Substitutions in an antibody Fv against the DRBM domain of Ribonuclease 3-like protein 2

The target is the DRBM domain of Arabidopsis thaliana Ribonuclease 3-like protein 2: HAKTKLNEICLKKKWPKPIYSVEEDRSSVQGKRFVCSAKIKITEEKTLYMKGDEQSKIKKAESSSAYHMIRALRK

The starting Fv is: VH: QVQLVESGGGVVQPGRSLRLSCAASGFTFSSYGMHWVRQTTGKGLEWVAIIGSDGSQKYYADSVKGRLTISRDNSKNTLYLQMNSLRVEDTALYYCARDLYGKGFLADPFDIWGQGTMVTVSS VL: DIQMTQSPSTLSASVGDRVTITCRASQSVLSYLAWYQQKPGKAPNLLIYKASNLQSGVPSRFSGSGSGTEFTLTISSLQPDDFATYYCQQYLSQYTFGQGTRVEIK

Modelled complex:
């Protein structure tokens, strides 16, 4: 579960919990689509920001952003 | 006609301050996120900062964090960049730009740009 | 940071030529890739967003393709108005621009 895993990474690193921002993508003609960004504050001067895939449900958009953030952190 | 016009550039010594302004017209300014982007011949295009449509969320490039502050006054349709502790490497043509997404704070590409205001930092 | 590298840096072409410009990301940017055109003394102009969507008012001879780490801007038949510098931009995580590709008359 990507959100749970990202929370655990932040706890281990002593970073604040991730912040998720979800917005509806109005440019889509396939009905309601959501995009989420995940934000992690690493230091007072550094915040990582990562979008996920477009999803039809908010919770899936949140999980997608967490998944991509985890991948970015492993690199 | 949708338009962004920057002003406030000039020549200043290192360590000094400048405040840039960007006047918006022809669209509902308060519905859009806004950006500052700078350009040099050496480094090309470099994003500087974003501010959400209501002014509550702000993010900065690492190279300018702590020295530059983005703000907006929606009642005056104006975007600002307060530039403190300027360095020679801040020398650039500064553009303001409108985020393509016209709602909230979804960081998208830039569909409307101003023509830029030149900032030169030299001793 | 996600680094964006364009190729070629400069391209000489004639009116009517098919022009292809490549943009490579140091890690996947999904489809969060935009293309801009910039003429001397002017601000950049958005051509393509989300890798392949043509911005309103942009001629249909422009097209974009790709996903992940490799993206292409294609001009199917180069016109005199198309001699300019082209930039890609990732917007998956903040923003990074490519170094630009200057398209010149041959």
């Amino acid at each position: 579960h990507a959100k749970t895993k990202l929370n655990e990474i932040c706890l281990k690193k002593k970073w604040p919990k991730p912040i998720y921002s979800v917005e509806e993508d109005r440019s889509s003609v396939q009905g309601k689509r959501f995009v989420c960004s995940a934000k992690i504050k690493i230091t007072e001067e550094k915040t990582l920001y990562m979008k996920g895939d477009e999803q039809s449900k908010i919770k899936k958009a949140e999980s997608s952003s967490a998944y991509h953030m985890i991948r970015a952190l492993r690199k | 006609q949708v338009q962004l016009v920057e002003s406030g550039g000039g020549v200043v010594q290192p360590g000094r301050s400048l405040r840039l302004s960007c006047a918006a017209s022809g669209f509902t300014f308060s519905s859009y996120g806004m950006h500052w982007v700078r350009q040099t011949t050496g480094k090309g295009l470099e994003w500087v900062a974003i501010i959400g449509s209501d002014g509550s969320q702000k993010y900065y490039a690492d190279s300018v964090k702590g020295r530059l502050t983005i703000s907006r006054d929606n009642s005056k349709n104006t975007l600002y960049l307060q530039m403190n502790s300027l360095r020679v490497e801040d020398t650039a043509l500064y553009y303001c730009a409108r985020d393509l997404y016209g709602k909230g704070f979804l960081a998208d590409p830039f569909d409307i740009w101003g023509q830029g205001t030149m900032v030169t930092v030299s001793s | 940071d996600i680094q964006m590298t364009q190729s070629p840096s400069t391209l000489s072409a004639s009116v009517g030529d098919r022009v292809t410009i490549t943009c490579r990301a140091s890690q996947s940017v999904l489809s969060y890739l935009a293309w801009y055109q910039q003429k001397p003394g002017k601000a950049p102009n958005l051509l393509i967003y989300k890798a392949s969507n043509l911005q309103s008012g942009v001629p249909s001879r422009f097209s974009g393709s790709g996903s992940g780490t490799e993206f292409t801007l294609t001009i199917s038949s180069l016109q005199p108005d198309d001699f300019a510098t082209y930039y890609c931009q990732q917007y998956l995580s903040q923003y990074t621009f490519g170094q630009g590709t200057r398209v010149e008359i041959k």

All structures and changes in binding described here come from computation, and none has been measured.

The first design makes L:Y32P in CDR-L1 (H: and L: mark the sequentially numbered heavy and light chains; target residues have no prefix). The tyrosine rests against K51 and hydrogen-bonds to the G52 backbone. The substitution is predicted to diminish binding sharply, and no reliable complex emerges. Proline lacks both the aromatic ring and the hydroxyl, and may also distort the loop.

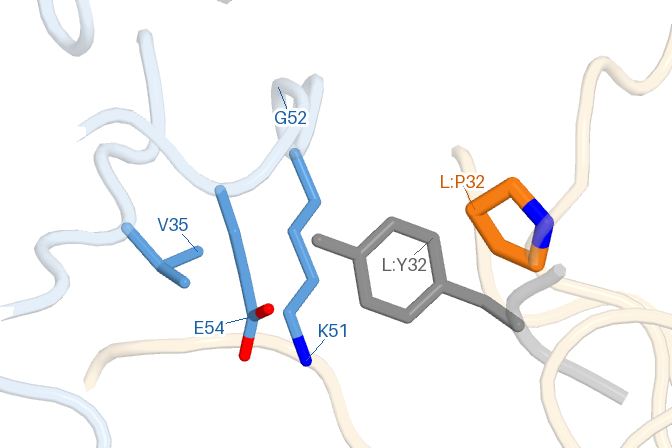
L:Y32P near V35, K51, G52 and E54, with the old side chain gray, the new one orange and target residues blue. Each close-up shows one of several predicted models, with close polar atoms joined by dashes; a bond that most other predictions lack is treated as absent in the text.

L:S93I changes a CDR-L3 serine that touches M50 and hydrogen-bonds to the backbone of Y49. This design comes out far behind the start in the prediction, with no dependable placement. A small hydroxyl probably suits this target strand better than a branched hydrocarbon does.

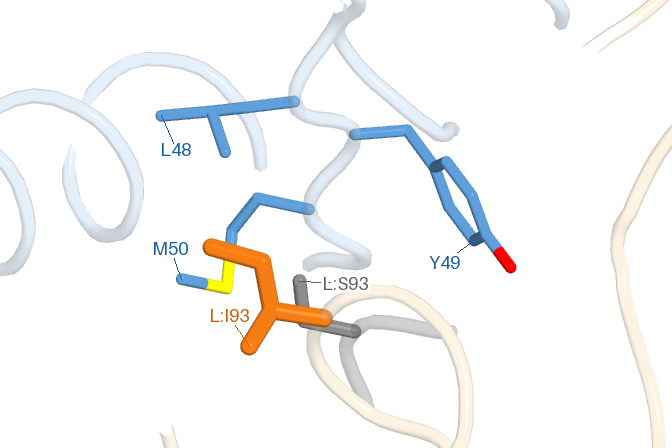
L:S93I beside L48, Y49 and M50.

In CDR-H3, H:K103Y replaces a lysine that only grazes E23. It badly underperforms the start in silico. Its binding geometry is uncertain, but losing a positive charge near the acidic stretch E23 to D25 may matter more than the faint contact suggests.

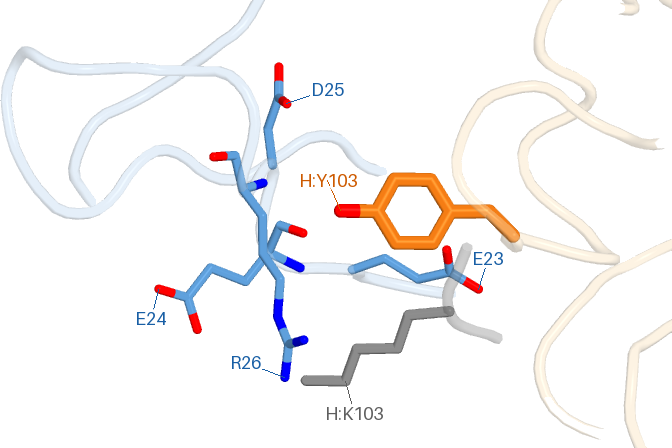
H:K103Y laid onto the earlier pose, near E23 to R26.

H:L106V shortens a CDR-H3 leucine that lies against E23 and V35 and has a backbone hydrogen bond to E23. The substitution is predicted to boost binding, making this the best design so far. Valine keeps those contacts and adds V22 and K51, while H:F105 gains a backbone bond to S37 and L:Y91 loses its own to K51. The compact side chain may let the loop settle closer to the target's strands.

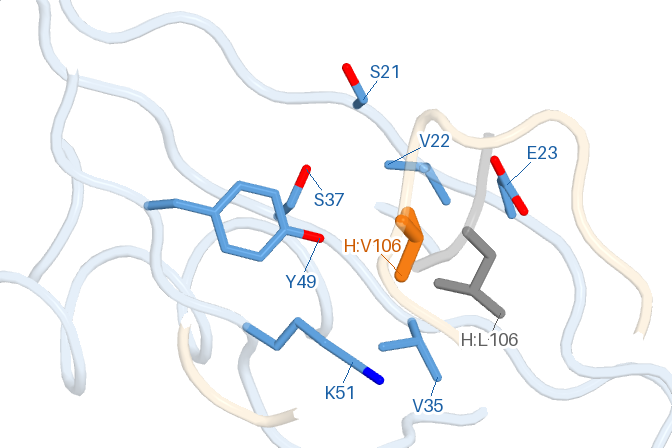
H:L106V among V22, E23, V35, S37 and K51.

With H:L106V carried forward, H:L100Y alters a CDR-H3 residue that has no lasting contact with the target. The design is much less likely to bind, by the model, and has no clear docking arrangement. Target contacts do not explain this; perhaps the leucine supports the loop's shape.

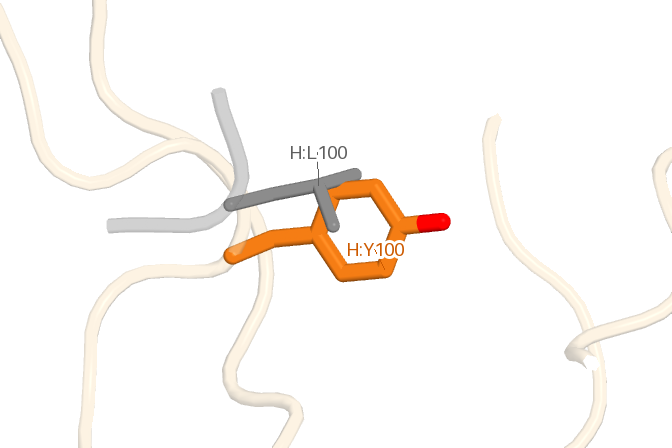
H:L100Y, with no target residue close enough to draw.

L:Y32T returns to the tyrosine that meets K51 and the G52 backbone. In the prediction it falls far behind the best design so far, and the complex is poorly defined. Threonine has a hydroxyl yet fares poorly, as proline does, which suggests that the reach and flat surface of tyrosine matter.

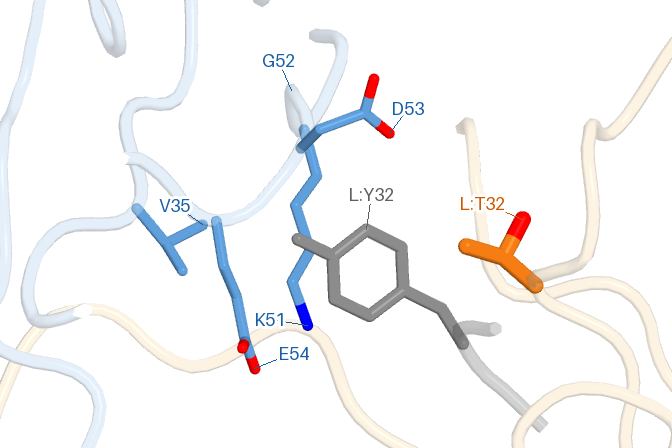
L:Y32T near V35 and K51 to E54.

H:G104K adds a long, positive side chain where a CDR-H3 glycine just brushes E23. The design underperforms in silico. Lysine still hardly meets E23. Elsewhere H:F105 contacts K39, L:Y91 regains its backbone bond to K51, and H:D108 no longer sits by the like-charged E23. These changes look helpful, so the contacts leave the result unexplained.

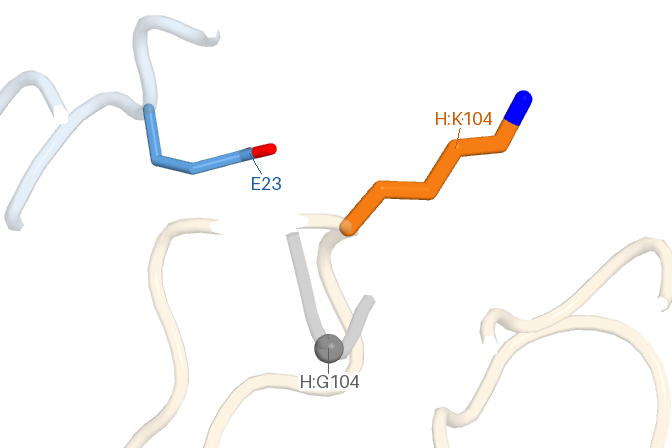
H:G104K beside E23.

H:G104L puts a hydrophobic residue in place of the same glycine at the edge of E23. Predicted binding is greatly diminished. Leucine finds no stable partner, although the H:F105 contact with K39 and the L:Y91 bond to K51 appear again. The loop may need a backbone shape that glycine adopts most easily.

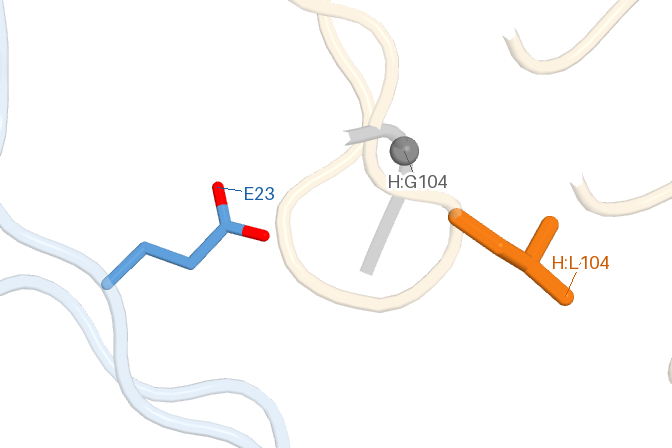
H:G104L beside E23.

L:L30A trims a CDR-L1 leucine that, in the best design so far, leans on D53 and the helix residue H68. This one comes out behind in the prediction. Alanine only skims D53, and the lost packing probably outweighs a new H:G104 backbone bond to E23 and an H:V106 contact with C36.

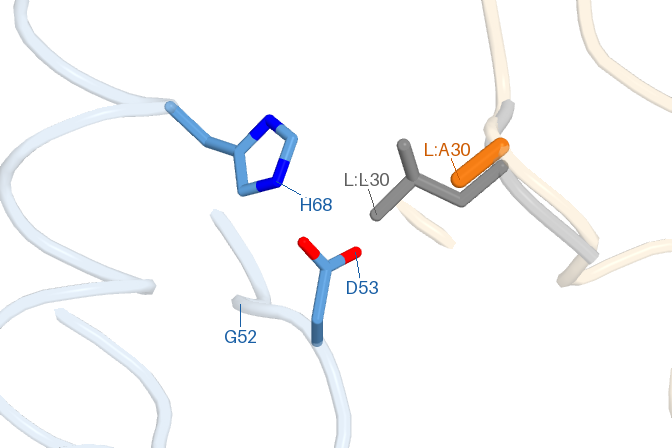
L:L30A near G52, D53 and H68.

L:L30W instead enlarges that leucine against D53 and H68. By the model, binding becomes far less likely, and the Fv cannot be placed with confidence. Taken with alanine, this suggests a space suited to a medium-sized side chain, which tryptophan overfills.

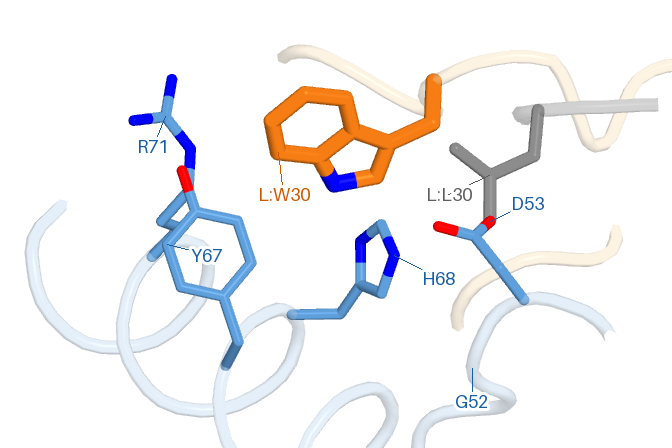
L:L30W near G52, D53, Y67, H68 and R71.

L:Y49K replaces a framework tyrosine that sits against S27. The substitution is predicted to diminish binding. Lysine makes only glancing contact with S27, so a broad ring seems to support this target loop better than a flexible, charged chain.

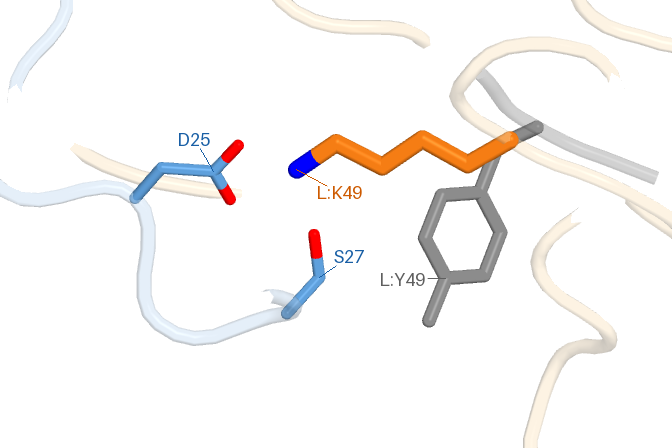
L:Y49K near D25 and S27.

In CDR-L2, L:K50A removes a lysine that forms salt bridges with D25 and E54. The design underperforms by a wide margin in silico and yields no trustworthy complex. Alanine cannot pair with either carboxylate, so an electrostatic anchor is probably lost.

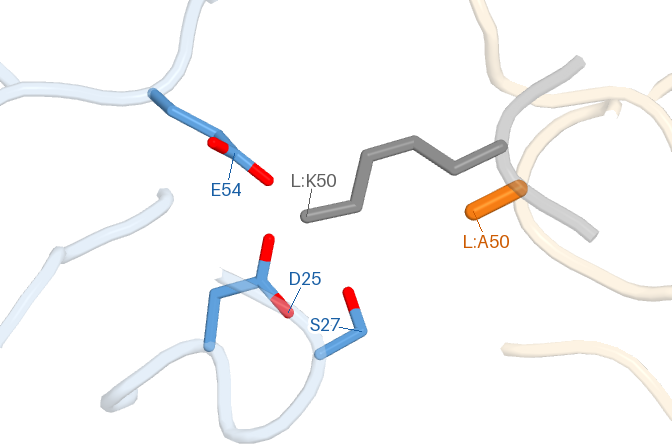
L:K50A near D25, S27 and E54.

H:G104D places an acid at the glycine that lightly touches E23. It is less likely to bind, by the model, than the best design so far. Aspartate merely grazes V22, though H:D108 gains a salt bridge with K51. Positive, hydrophobic and negative replacements all lose ground here, pointing to glycine's size or flexibility more than to charge.

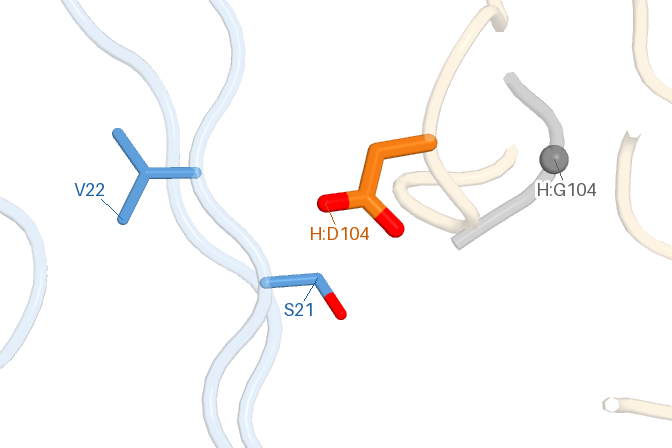
H:G104D near S21 and V22, with the old binder laid onto the new pose.

L:L92D changes a CDR-L3 leucine that lies across M50 and K51 and shares a backbone-to-backbone hydrogen bond with K51. The prediction puts it far behind, without a settled binding mode. Despite the nearby lysine, stripping water from a carboxylate beside M50 may cost too much.

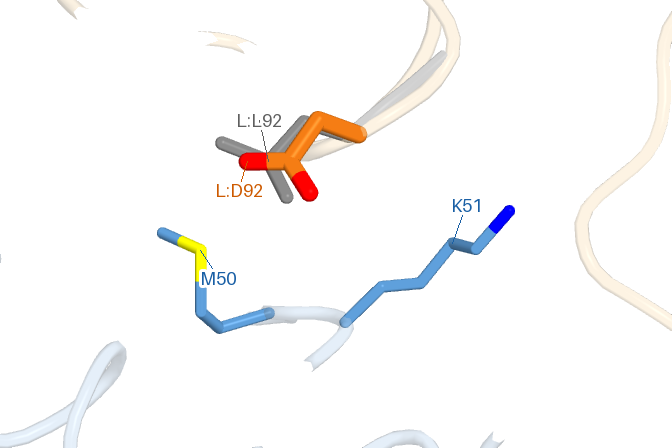
L:L92D laid onto the earlier pose, beside M50 and K51.

H:D108N neutralizes a CDR-H3 aspartate that sits close to the negative charge of E23. This design outperforms in silico and becomes the best design so far. Asparagine hydrogen-bonds to E23, and H:V106 picks up contact with C36. The likely benefit is that repulsion turns into attraction with almost no change in size.

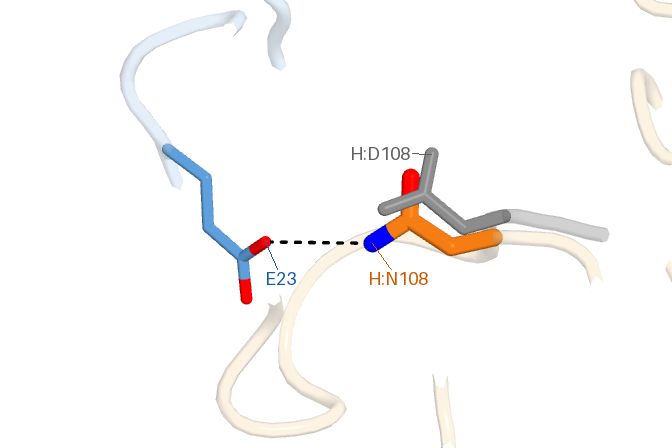
H:D108N beside E23.

On top of H:L106V and H:D108N, L:L92A cuts back the leucine that covers M50 and K51. It comes out ahead in the prediction and is kept. Alanine gives up that packing but preserves the backbone bond to K51. H:Y59 shifts from T47 to Y49 and L:L30 gains G52, while H:F105 loses its bond to S37 and H:V106 its contact with V35. These trades offer no clear explanation, but a small neutral residue may let the interface resettle without the charge that aspartate brings.

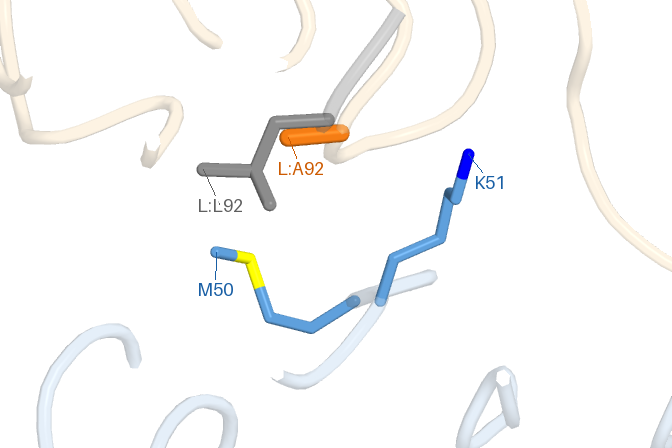
L:L92A beside M50 and K51.

L:V29I slightly enlarges a CDR-L1 valine with no persistent target contact. Predicted binding is essentially unchanged, so valine stays. Isoleucine does not engage the target either, and probably fills the same role within the loop.

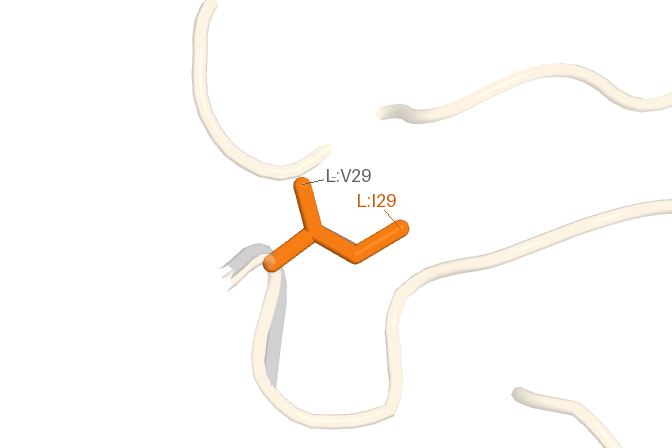
L:V29I, with no target residue close enough to draw.

The best design overall combines H:L106V, H:D108N and L:L92A, and comes out far ahead of the start in the prediction, with a confidently modelled interface: VH: QVQLVESGGGVVQPGRSLRLSCAASGFTFSSYGMHWVRQTTGKGLEWVAIIGSDGSQKYYADSVKGRLTISRDNSKNTLYLQMNSLRVEDTALYYCARDLYGKGFVANPFDIWGQGTMVTVSS VL: DIQMTQSPSTLSASVGDRVTITCRASQSVLSYLAWYQQKPGKAPNLLIYKASNLQSGVPSRFSGSGSGTEFTLTISSLQPDDFATYYCQQYASQYTFGQGTRVEIK

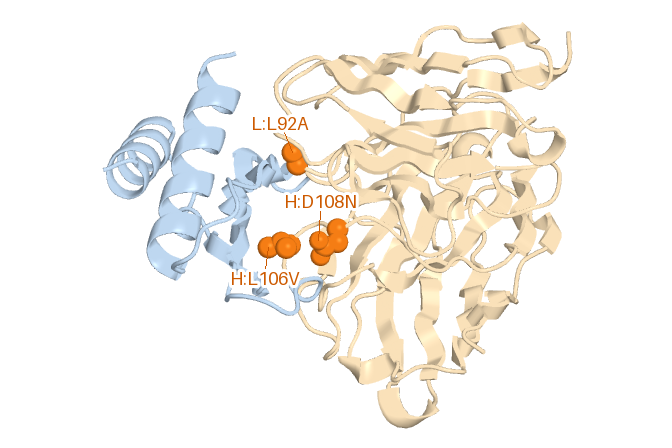
The final complex, with the target pale blue, the binder pale orange and the side chains from H:L106V, H:D108N and L:L92A as orange spheres.

The predictions favor a binder that hydrogen-bonds to the target's strands around E23 and Y49 to K51. At E23, that means the backbone of H:K103, H:G104 and H:F105, a compact hydrophobic residue at H:106 and a neutral amide at H:108. Along Y49 to G52, it means tyrosine at L:32, a small hydroxyl at L:93 and a small uncharged residue at L:92 whose backbone pairs with K51. Around these, the model prefers a positive charge at L:50 facing E54, a medium hydrophobic side chain at L:30 against H68, and tyrosine over lysine at L:49.

The predictions argue against acids at L:92 or H:108, side chains at H:104, tyrosine at H:100 or H:103, and large changes of size at L:30. The modelled gains come from trimming a side chain or removing a mismatched charge while keeping the backbone bonds to E23 and from L:92 to K51.